The starting design is a 72-residue minibinder that sits with its first and third helices against the CRISPR-associated DNA-binding protein Csm6 from Halobacteria.

Target, possibly a single domain of the protein: MQTFISPIGFNTTSVTRSLLEHGIDSEDTVQLIRPATETNDNRATEAVEDVKRLLQEIEPKIVVHTESIPHNDFEDAVMTCSNLLRTADGEVVVSLSGGARDVLLPLTVATMAHEAAITTTLGYSDIDGQVREFGLPSVSTMPSKGALETLRVVADANSSVTLPELSDNLEAVKSTITRHVSSLEDAGYVTSWIKERNKHVSITLSGRLCIAVV

Starting binder: MTPLEQFILFSLQVAREFREKYGLDVEEFKRELRELARSVARGGLPGDRERARRVYKSLIRYKKREVARMAQ

The predicted pose of the binder on its target:
Amino acid sequence: MQTFISPIGFNTTSVTRSLLEHGIDSEDTVQLIRPATETNDNRATEAVEDVKRLLQEIEPKIVVHTESIPHNDFEDAVMTCSNLLRTADGEVVVSLSGGARDVLLPLTVATMAHEAAITTTLGYSDIDGQVREFGLPSVSTMPSKGALETLRVVADANSSVTLPELSDNLEAVKSTITRHVSSLEDAGYVTSWIKERNKHVSITLSGRLCIAVV
Amino acid sequence: MTPLEQFILFSLQVAREFREKYGLDVEEFKRELRELARSVARGGLPGDRERARRVYKSLIRYKKREVARMAQ
Repeated sequence: MQTFISPIGFNTTSVTRSLLEHGIDSEDTVQLIRPATETNDNRATEAVEDVKRLLQEIEPKIVVHTESIPHNDFEDAVMTCSNLLRTADGEVVVSLSGGARDVLLPLTVATMAHEAAITTTLGYSDIDGQVREFGLPSVSTMPSKGALETLRVVADANSSVTLPELSDNLEAVKSTITRHVSSLEDAGYVTSWIKERNKHVSITLSGRLCIAVV
Repeated sequence: MTPLEQFILFSLQVAREFREKYGLDVEEFKRELRELARSVARGGLPGDRERARRVYKSLIRYKKREVARMAQ
């Protein structure tokens, strides 16, 4: 069971393409988000009904809700989106495309804040008609000075580095490097895996951003 | 255009996307969806909706299985 959350505008393509490409099921919930004050209420209502008819034709039990957000108050809009994300049941799928920009921007900010609780983030591109899955970065934890130096060495590699390579480069004992990599991975700044008895480490987008903001 | 016709057309686009993004062999899915599109355009047959649903769900399961295998 999943909850799909998406802005909805007068054109329903981003919503329907994202949903159908991701996959829908009978126990799913769809939360369509629109501004509290619509410029053309008839078109907005028609768009919601078009999505409902399409989805319920195939999955009659699917639940479709609309949620209104206070588009003219950015903080309230962000907190409203945050509450939708926090209270969503099951796996949470967010489409960050379509609808009014005054809905999309607060939803994006709230989605970044809830990144750890979100299963999948999607985007539909009007430019090439593609639906893309991507990860949102999170830079909420400042590494220690030593861990930050380890992170910079990982970032300077064009690919992955091993723990021995990090230990040699930083002239640090293995236990120190292991502790740095563990804390960086816990913060989401690197990923690691074992290959042929060596731990390999590579940087994430969050890690690159962490370096950039310091 | 009816919701069923819209669904069939969107499913064809989904199949095309899976070929373009993942290189998946989707020609059998596309063939079945085109047959369904023609059937519905001629007034439809009993079971067309359920068959369209099954083809779509099979396409989604196929993509998930193949993408998971690529990640290994």

Binder helix 1 lays F7 and F10 on a hydrophobic patch made of target L20, L54 and I58, then runs past target R17 and E21. Helix 3 puts Y56 against target L20 and points basic side chains at target D25, E57 and E59. Every structure and binding effect described here is predicted by computation, not measured.

## Mutant 1: L4→K

Binder L4, near the start of helix 1, only grazes target E57. With lysine there, the design ranks about the same, so the start remains the current lead. K4 also makes only glancing contact, which probably leaves its positive charge with little to do.

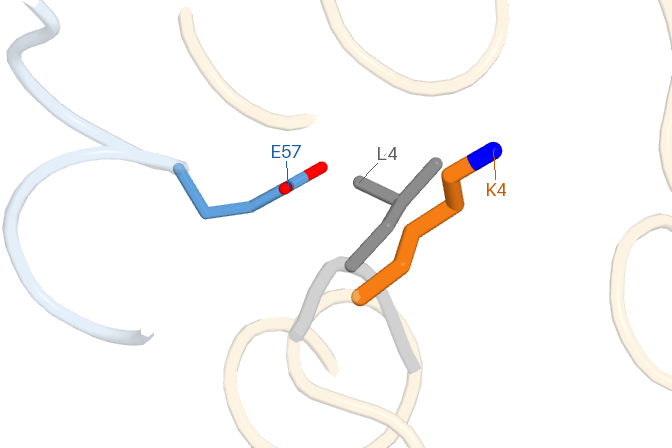
L4→K beside target E57, with the old side chain in gray, the new one in orange and the target residue in blue. Only one of the repeated predictions is pictured each time, with dashes for its possible hydrogen bonds; the text counts only contacts that most of the models share.

## Mutant 2: R49→K

On helix 3, binder R49 rests against target E57 and forms a salt bridge with it. The edit brings no appreciable predicted change and is not kept. K49 preserves both interactions, suggesting that either long, basic side chain will serve.

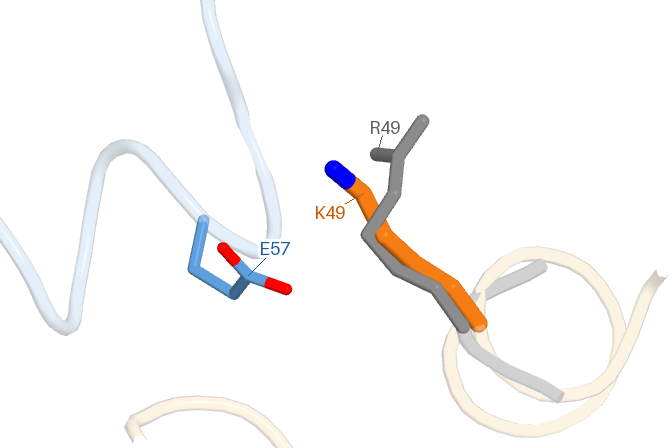
R49→K with target E57.

## Mutant 3: F7→Y

Binder F7 in helix 1 packs against target L20 and I58. The tyrosine mutant ranks worse. Its ring touches the same two residues, so the contacts alone do not explain the loss. One possibility is that the added hydroxyl gives up water in a greasy spot without finding a hydrogen-bond partner.

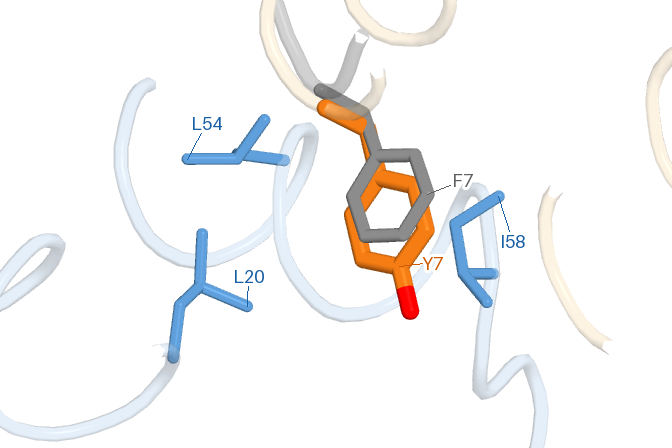
F7→Y among target L20, L54 and I58.

## Mutant 4: R53→H

Binder R53 in helix 3 has three jobs: it packs against target I58, hydrogen-bonds to that residue's backbone and forms a salt bridge with target E59. Histidine gives a large predicted loss.

H53 still touches target I58 and bonds to the backbone of both E57 and I58, but the salt bridge is gone. Binder F10 also loses contact with target R17. A shorter, mostly neutral ring seems a poor substitute for arginine's reach and charge.

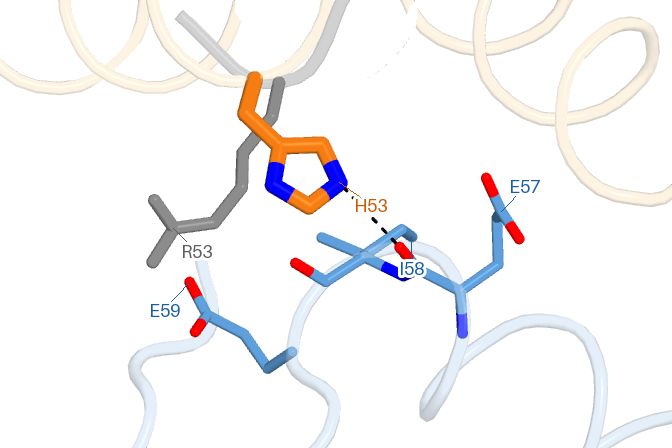
R53→H next to target E57, I58 and E59.

## Mutant 5: Y56→I

In helix 3, binder Y56 lies on target L20 and hydrogen-bonds to its backbone. This mutant ranks far worse. I56 cannot be placed reliably, so its contacts are unknown. Isoleucine has neither an aromatic ring nor a hydrogen-bonding side chain, and either absence could matter.

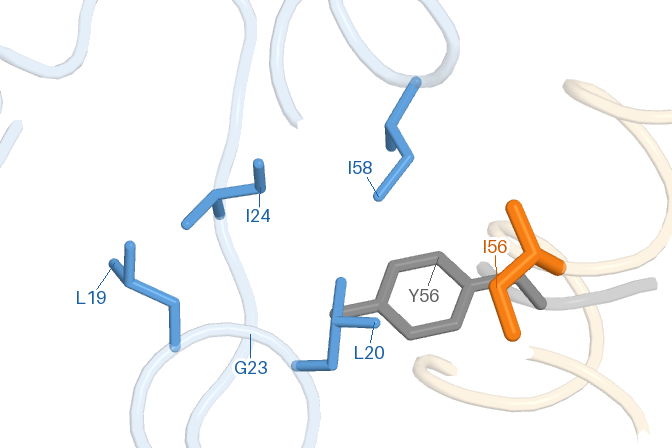
Y56→I with target L19, L20, G23, I24 and I58.

## Mutant 6: F18→R

Binder F18 in helix 1 leans on target E21. Putting arginine there is a predicted loss, even though R18 makes a salt bridge with that glutamate and a hydrogen bond to its backbone. The new polar bonds may not repay the cost of stripping water from the charges and giving up the ring's packing.

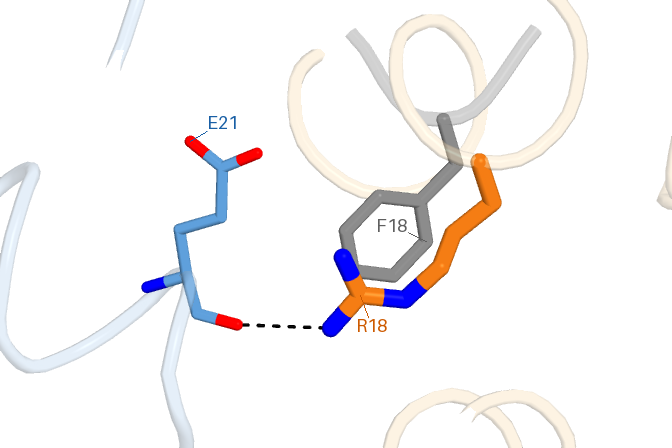
F18→R beside target E21.

## Mutant 7: K21→Y

Further along helix 1, binder K21 forms a salt bridge with target E21 and a hydrogen bond to the backbone of target V131. Tyrosine ranks worse.

Y21 trades both interactions for packing against target Q130. Elsewhere, binder E17 gains a hydrogen bond to target Q130, and binder K57 gains one to the backbone of target I24. These apparently do not make up for the lysine's two bonds.

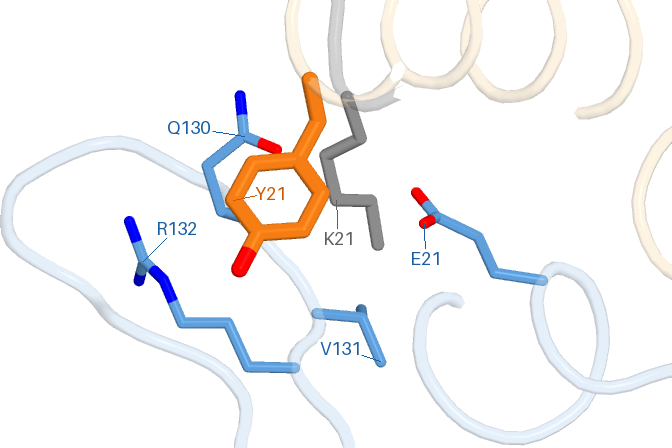
K21→Y near target E21, Q130, V131 and R132.

## Mutant 8: E17→Q

Binder E17 in helix 1 has mixed surroundings: it forms a salt bridge with target R17 but also presses against the like-charged target E21. Glutamine yields a predicted gain, and this mutant becomes the current lead.

Q17 gives up the salt bridge, stays against target E21 and adds a hydrogen bond to target Q130. Relief from the repulsion, together with the new bond, plausibly outweighs the lost ion pair.

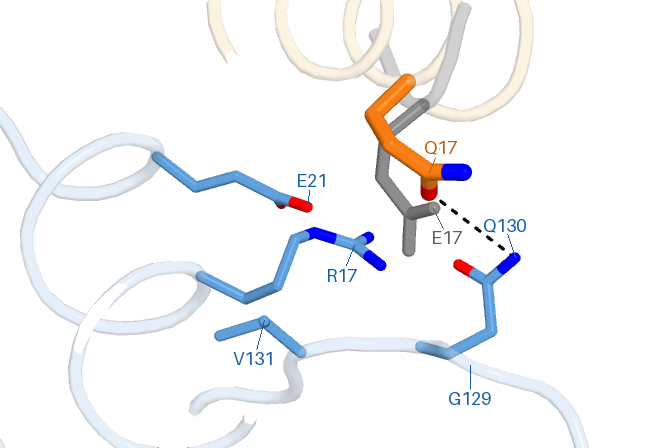
E17→Q with target R17, E21 and Q130.

## Mutant 9: Y56→H

This edit puts a smaller ring in place of binder Y56, which packs against target L20 and bonds to its backbone. The predicted loss against the current lead is large.

H56 keeps both kinds of contact, while packing on target E21 shifts from binder Q17 to F18. Little in that accounts for the size of the drop. Since isoleucine also fares badly, the site may need tyrosine's particular combination of ring size and hydroxyl reach.

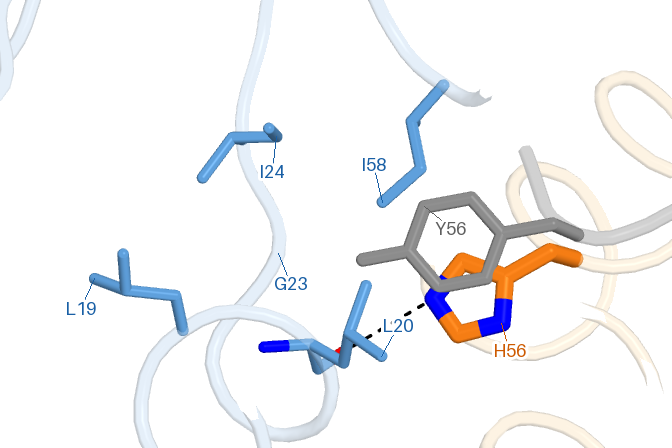
Y56→H among target L19, L20, G23, I24 and I58.

## Mutant 10: Q17→D

In the current lead, binder Q17 touches target E21 and hydrogen-bonds to target Q130. Aspartate ranks better, and D17 is carried forward.

The bond to target Q130 goes, the salt bridge to target R17 returns, and binder F18 regains its packing on target E21. D17 also sits against that like-charged glutamate, just as the original E17 did, so the contacts do not explain the order of the three residues. Negative charge as such cannot be the problem here. Perhaps the shorter side chain strikes a better balance between attraction and repulsion than glutamate can.

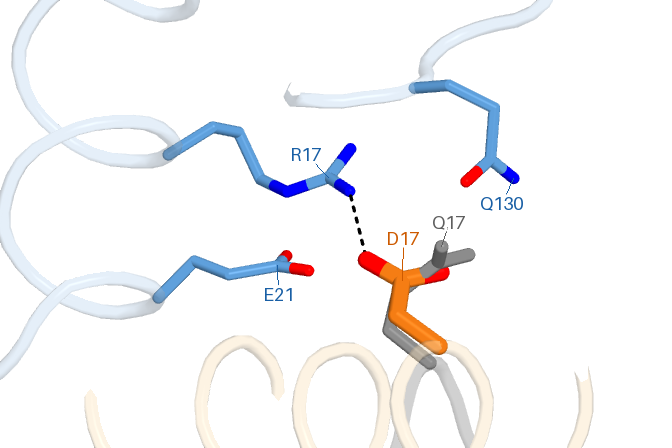
Q17→D with target R17, E21 and Q130.

## Mutant 11: K21→Y

The same edit as in mutant 7 now lands on the D17 background, where binder K21 still bonds to target E21 and the backbone of target V131. Again the result is a predicted loss.

Y21 is left resting on target Q130. Binder Y56 picks up contact with target I24, while binder F18 comes away from target E21. A loss on both backgrounds strengthens the case that the lysine's polar interactions matter.

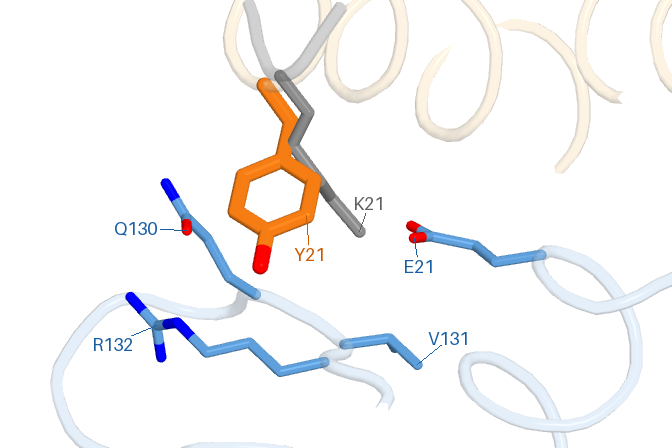
K21→Y alongside target E21, Q130, V131 and R132.

## Mutant 12: R53→N

Asparagine replaces binder R53, which engages target I58 through packing and a backbone hydrogen bond, and target E59 through a salt bridge. The design ranks far worse. Only the packing survives, probably because N53 is too short for the backbone bond and has no charge to offer the glutamate.

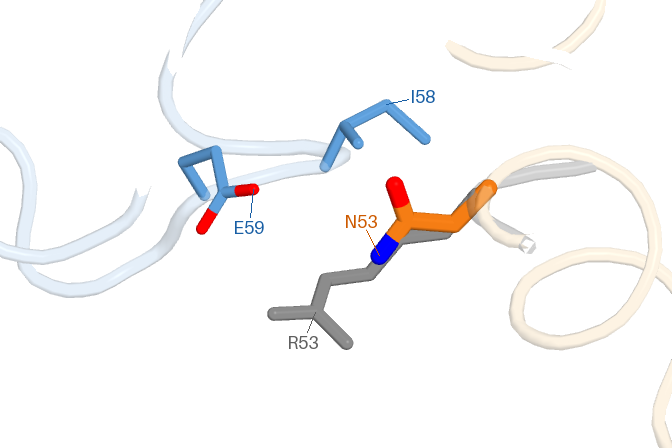
R53→N beside target I58 and E59.

## Mutant 13: R49→S

In the current lead, binder R49 lies against target E57, though without the salt bridge seen at the start. Serine comes out as a predicted loss.

S49 hydrogen-bonds to target E57 instead of packing against it. Binder L4 loses contact with target E57, binder F7 shifts from target L20 to E57, and binder Y56 gains packing on target I58 but loses a backbone bond to target I24. Given that lysine is tolerated, a long side chain here may help seat the whole binder.

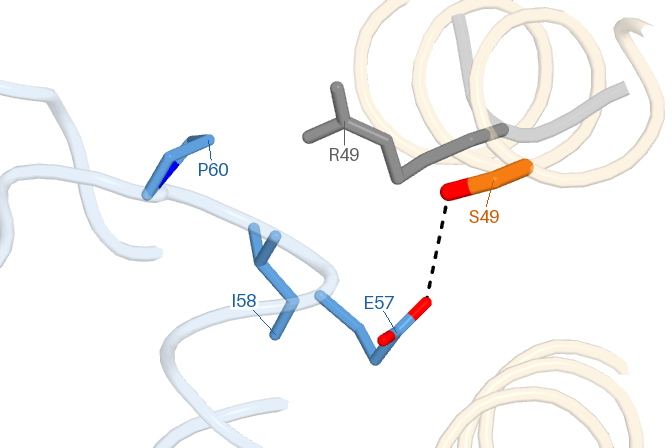
R49→S near target E57, I58 and P60.

## Mutant 14: R53→I

Here a hydrophobic residue takes the place of binder R53, the partner of target I58 and E59. It ranks worse, though the drop is milder than those seen with histidine and asparagine.

I53 keeps only the packing on target I58. Three other contacts also go: binder L4 with target E57, binder Y56 with the backbone of target I24, and binder K57 with target D25. Better hydrophobic contact may soften the loss, but all three replacements lack the bridge to target E59, which looks like the common cause.

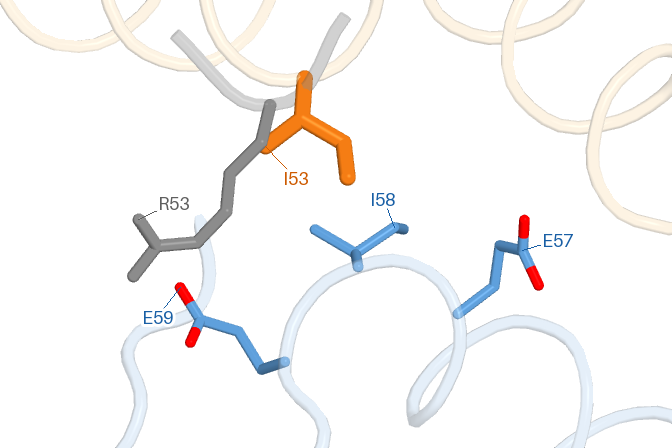
R53→I with target E57, I58 and E59.

## Mutant 15: L4→V

Binder L4 packs against target E57 in the current lead. Shortening it to valine produces a predicted loss.

V4 hardly reaches that glutamate. Binder Y56 gains contact with target I58, but binder F7, F18 and K57 lose theirs with target L20, E21 and D25, respectively. Valine is short, beta-branched and a poorer helix former, so it may disturb how helix 1 sits.

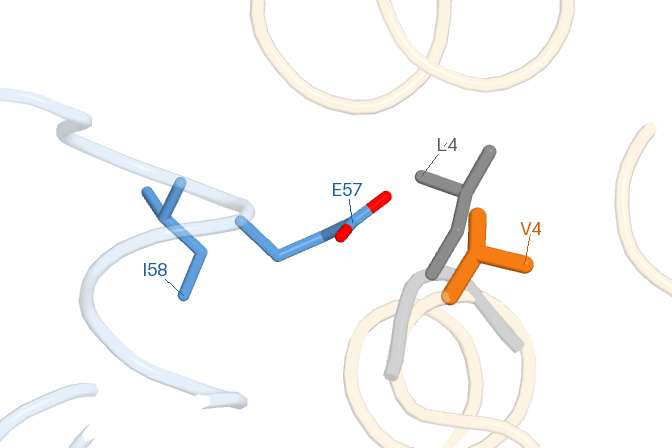
L4→V next to target E57 and I58.

## Mutant 16: L4→R

The same binder leucine, resting on target E57, now becomes arginine. The ranking is essentially unchanged, and the current lead keeps L4.

R4 retains the packing and adds a salt bridge to target E57. Binder P3 loses contact with that residue, binder F7 moves onto it from target L20, and binder Y56 swaps its backbone bond to target I24 for packing on I58. The gains and losses may simply cancel.

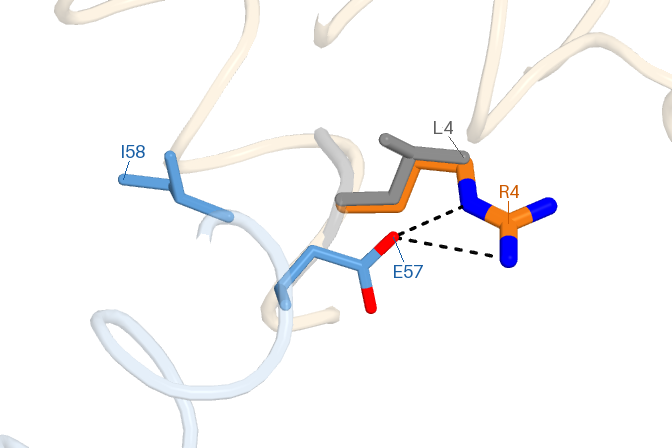
L4→R with target E57 and I58.

## Mutant 17: F10→I

Binder F10, in the middle of helix 1, spreads across target T16, R17, L20 and L54. Isoleucine delivers a predicted gain and joins D17 in the current lead.

I10 touches only target L20. Binder Q6 regains contact with target L54, and binder V14 loses contact with target L20. The narrower footprint does not itself explain the gain, but a less bulky side chain may let the helix settle more comfortably on the patch.

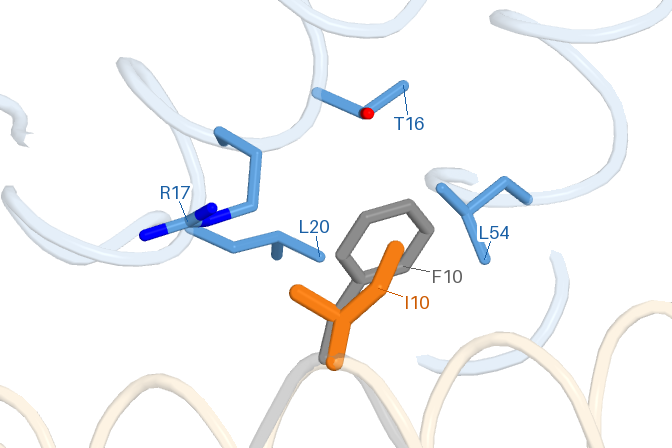
F10→I among target T16, R17, L20 and L54.

## Mutant 18: P3→A

Binder P3, at the start of helix 1, touches target R53 and E57. Alanine ranks about level with the current lead, so proline stays. A3 contacts the same pair, which suggests that the proline ring is not essential.

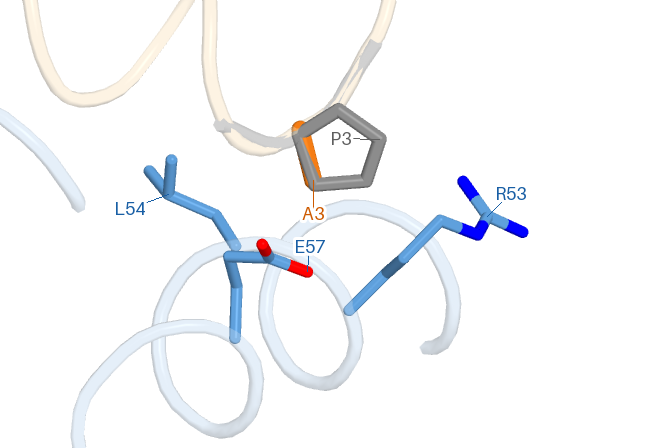
P3→A near target R53, L54 and E57.

## The final design and what the target favors

The best design overall is mutant 17, which differs from the start by E17→D + F10→I. It ranks far better than the start, and its interface is predicted with confidence.

Final binder: MTPLEQFILISLQVARDFREKYGLDVEEFKRELRELARSVARGGLPGDRERARRVYKSLIRYKKREVARMAQ

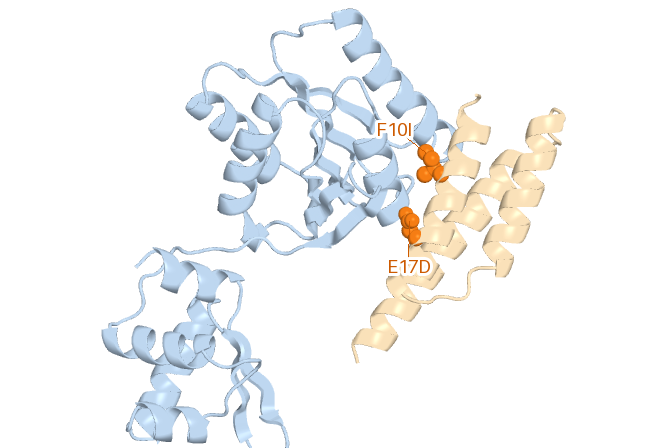
The final complex, with the target in pale blue, the binder in pale orange and the side chains changed by E17→D + F10→I as orange spheres.

The predictions depend most on binder R53 and Y56 in helix 3. They favor arginine to reach both target E59 and the I58 backbone, and tyrosine to cover target L20 while bonding to the backbone of L20 and I24. Binder position 49 prefers a long side chain, arginine or lysine, against target E57. Binder K57 pairs with target D25 and E59, although no mutant tests it.

On helix 1, the predictions favor F7 and a compact I10 on the hydrophobic patch, F18 against target E21, and K21 linking target E21 to the V131 backbone. At binder position 17, aspartate ranks above glutamine, and glutamine above glutamate. There is more freedom near the binder's N-terminus, where position 3 accepts alanine and position 4 accepts long, basic residues.

The binder edits to avoid, on these predictions, are replacing R53 or Y56, adding a hydroxyl to F7, trading K21 for tyrosine, and shortening positions 4 or 49. An extra salt bridge is not enough reason for an edit either: arginine makes one at binder position 4 with no predicted gain, and at position 18 with a predicted loss.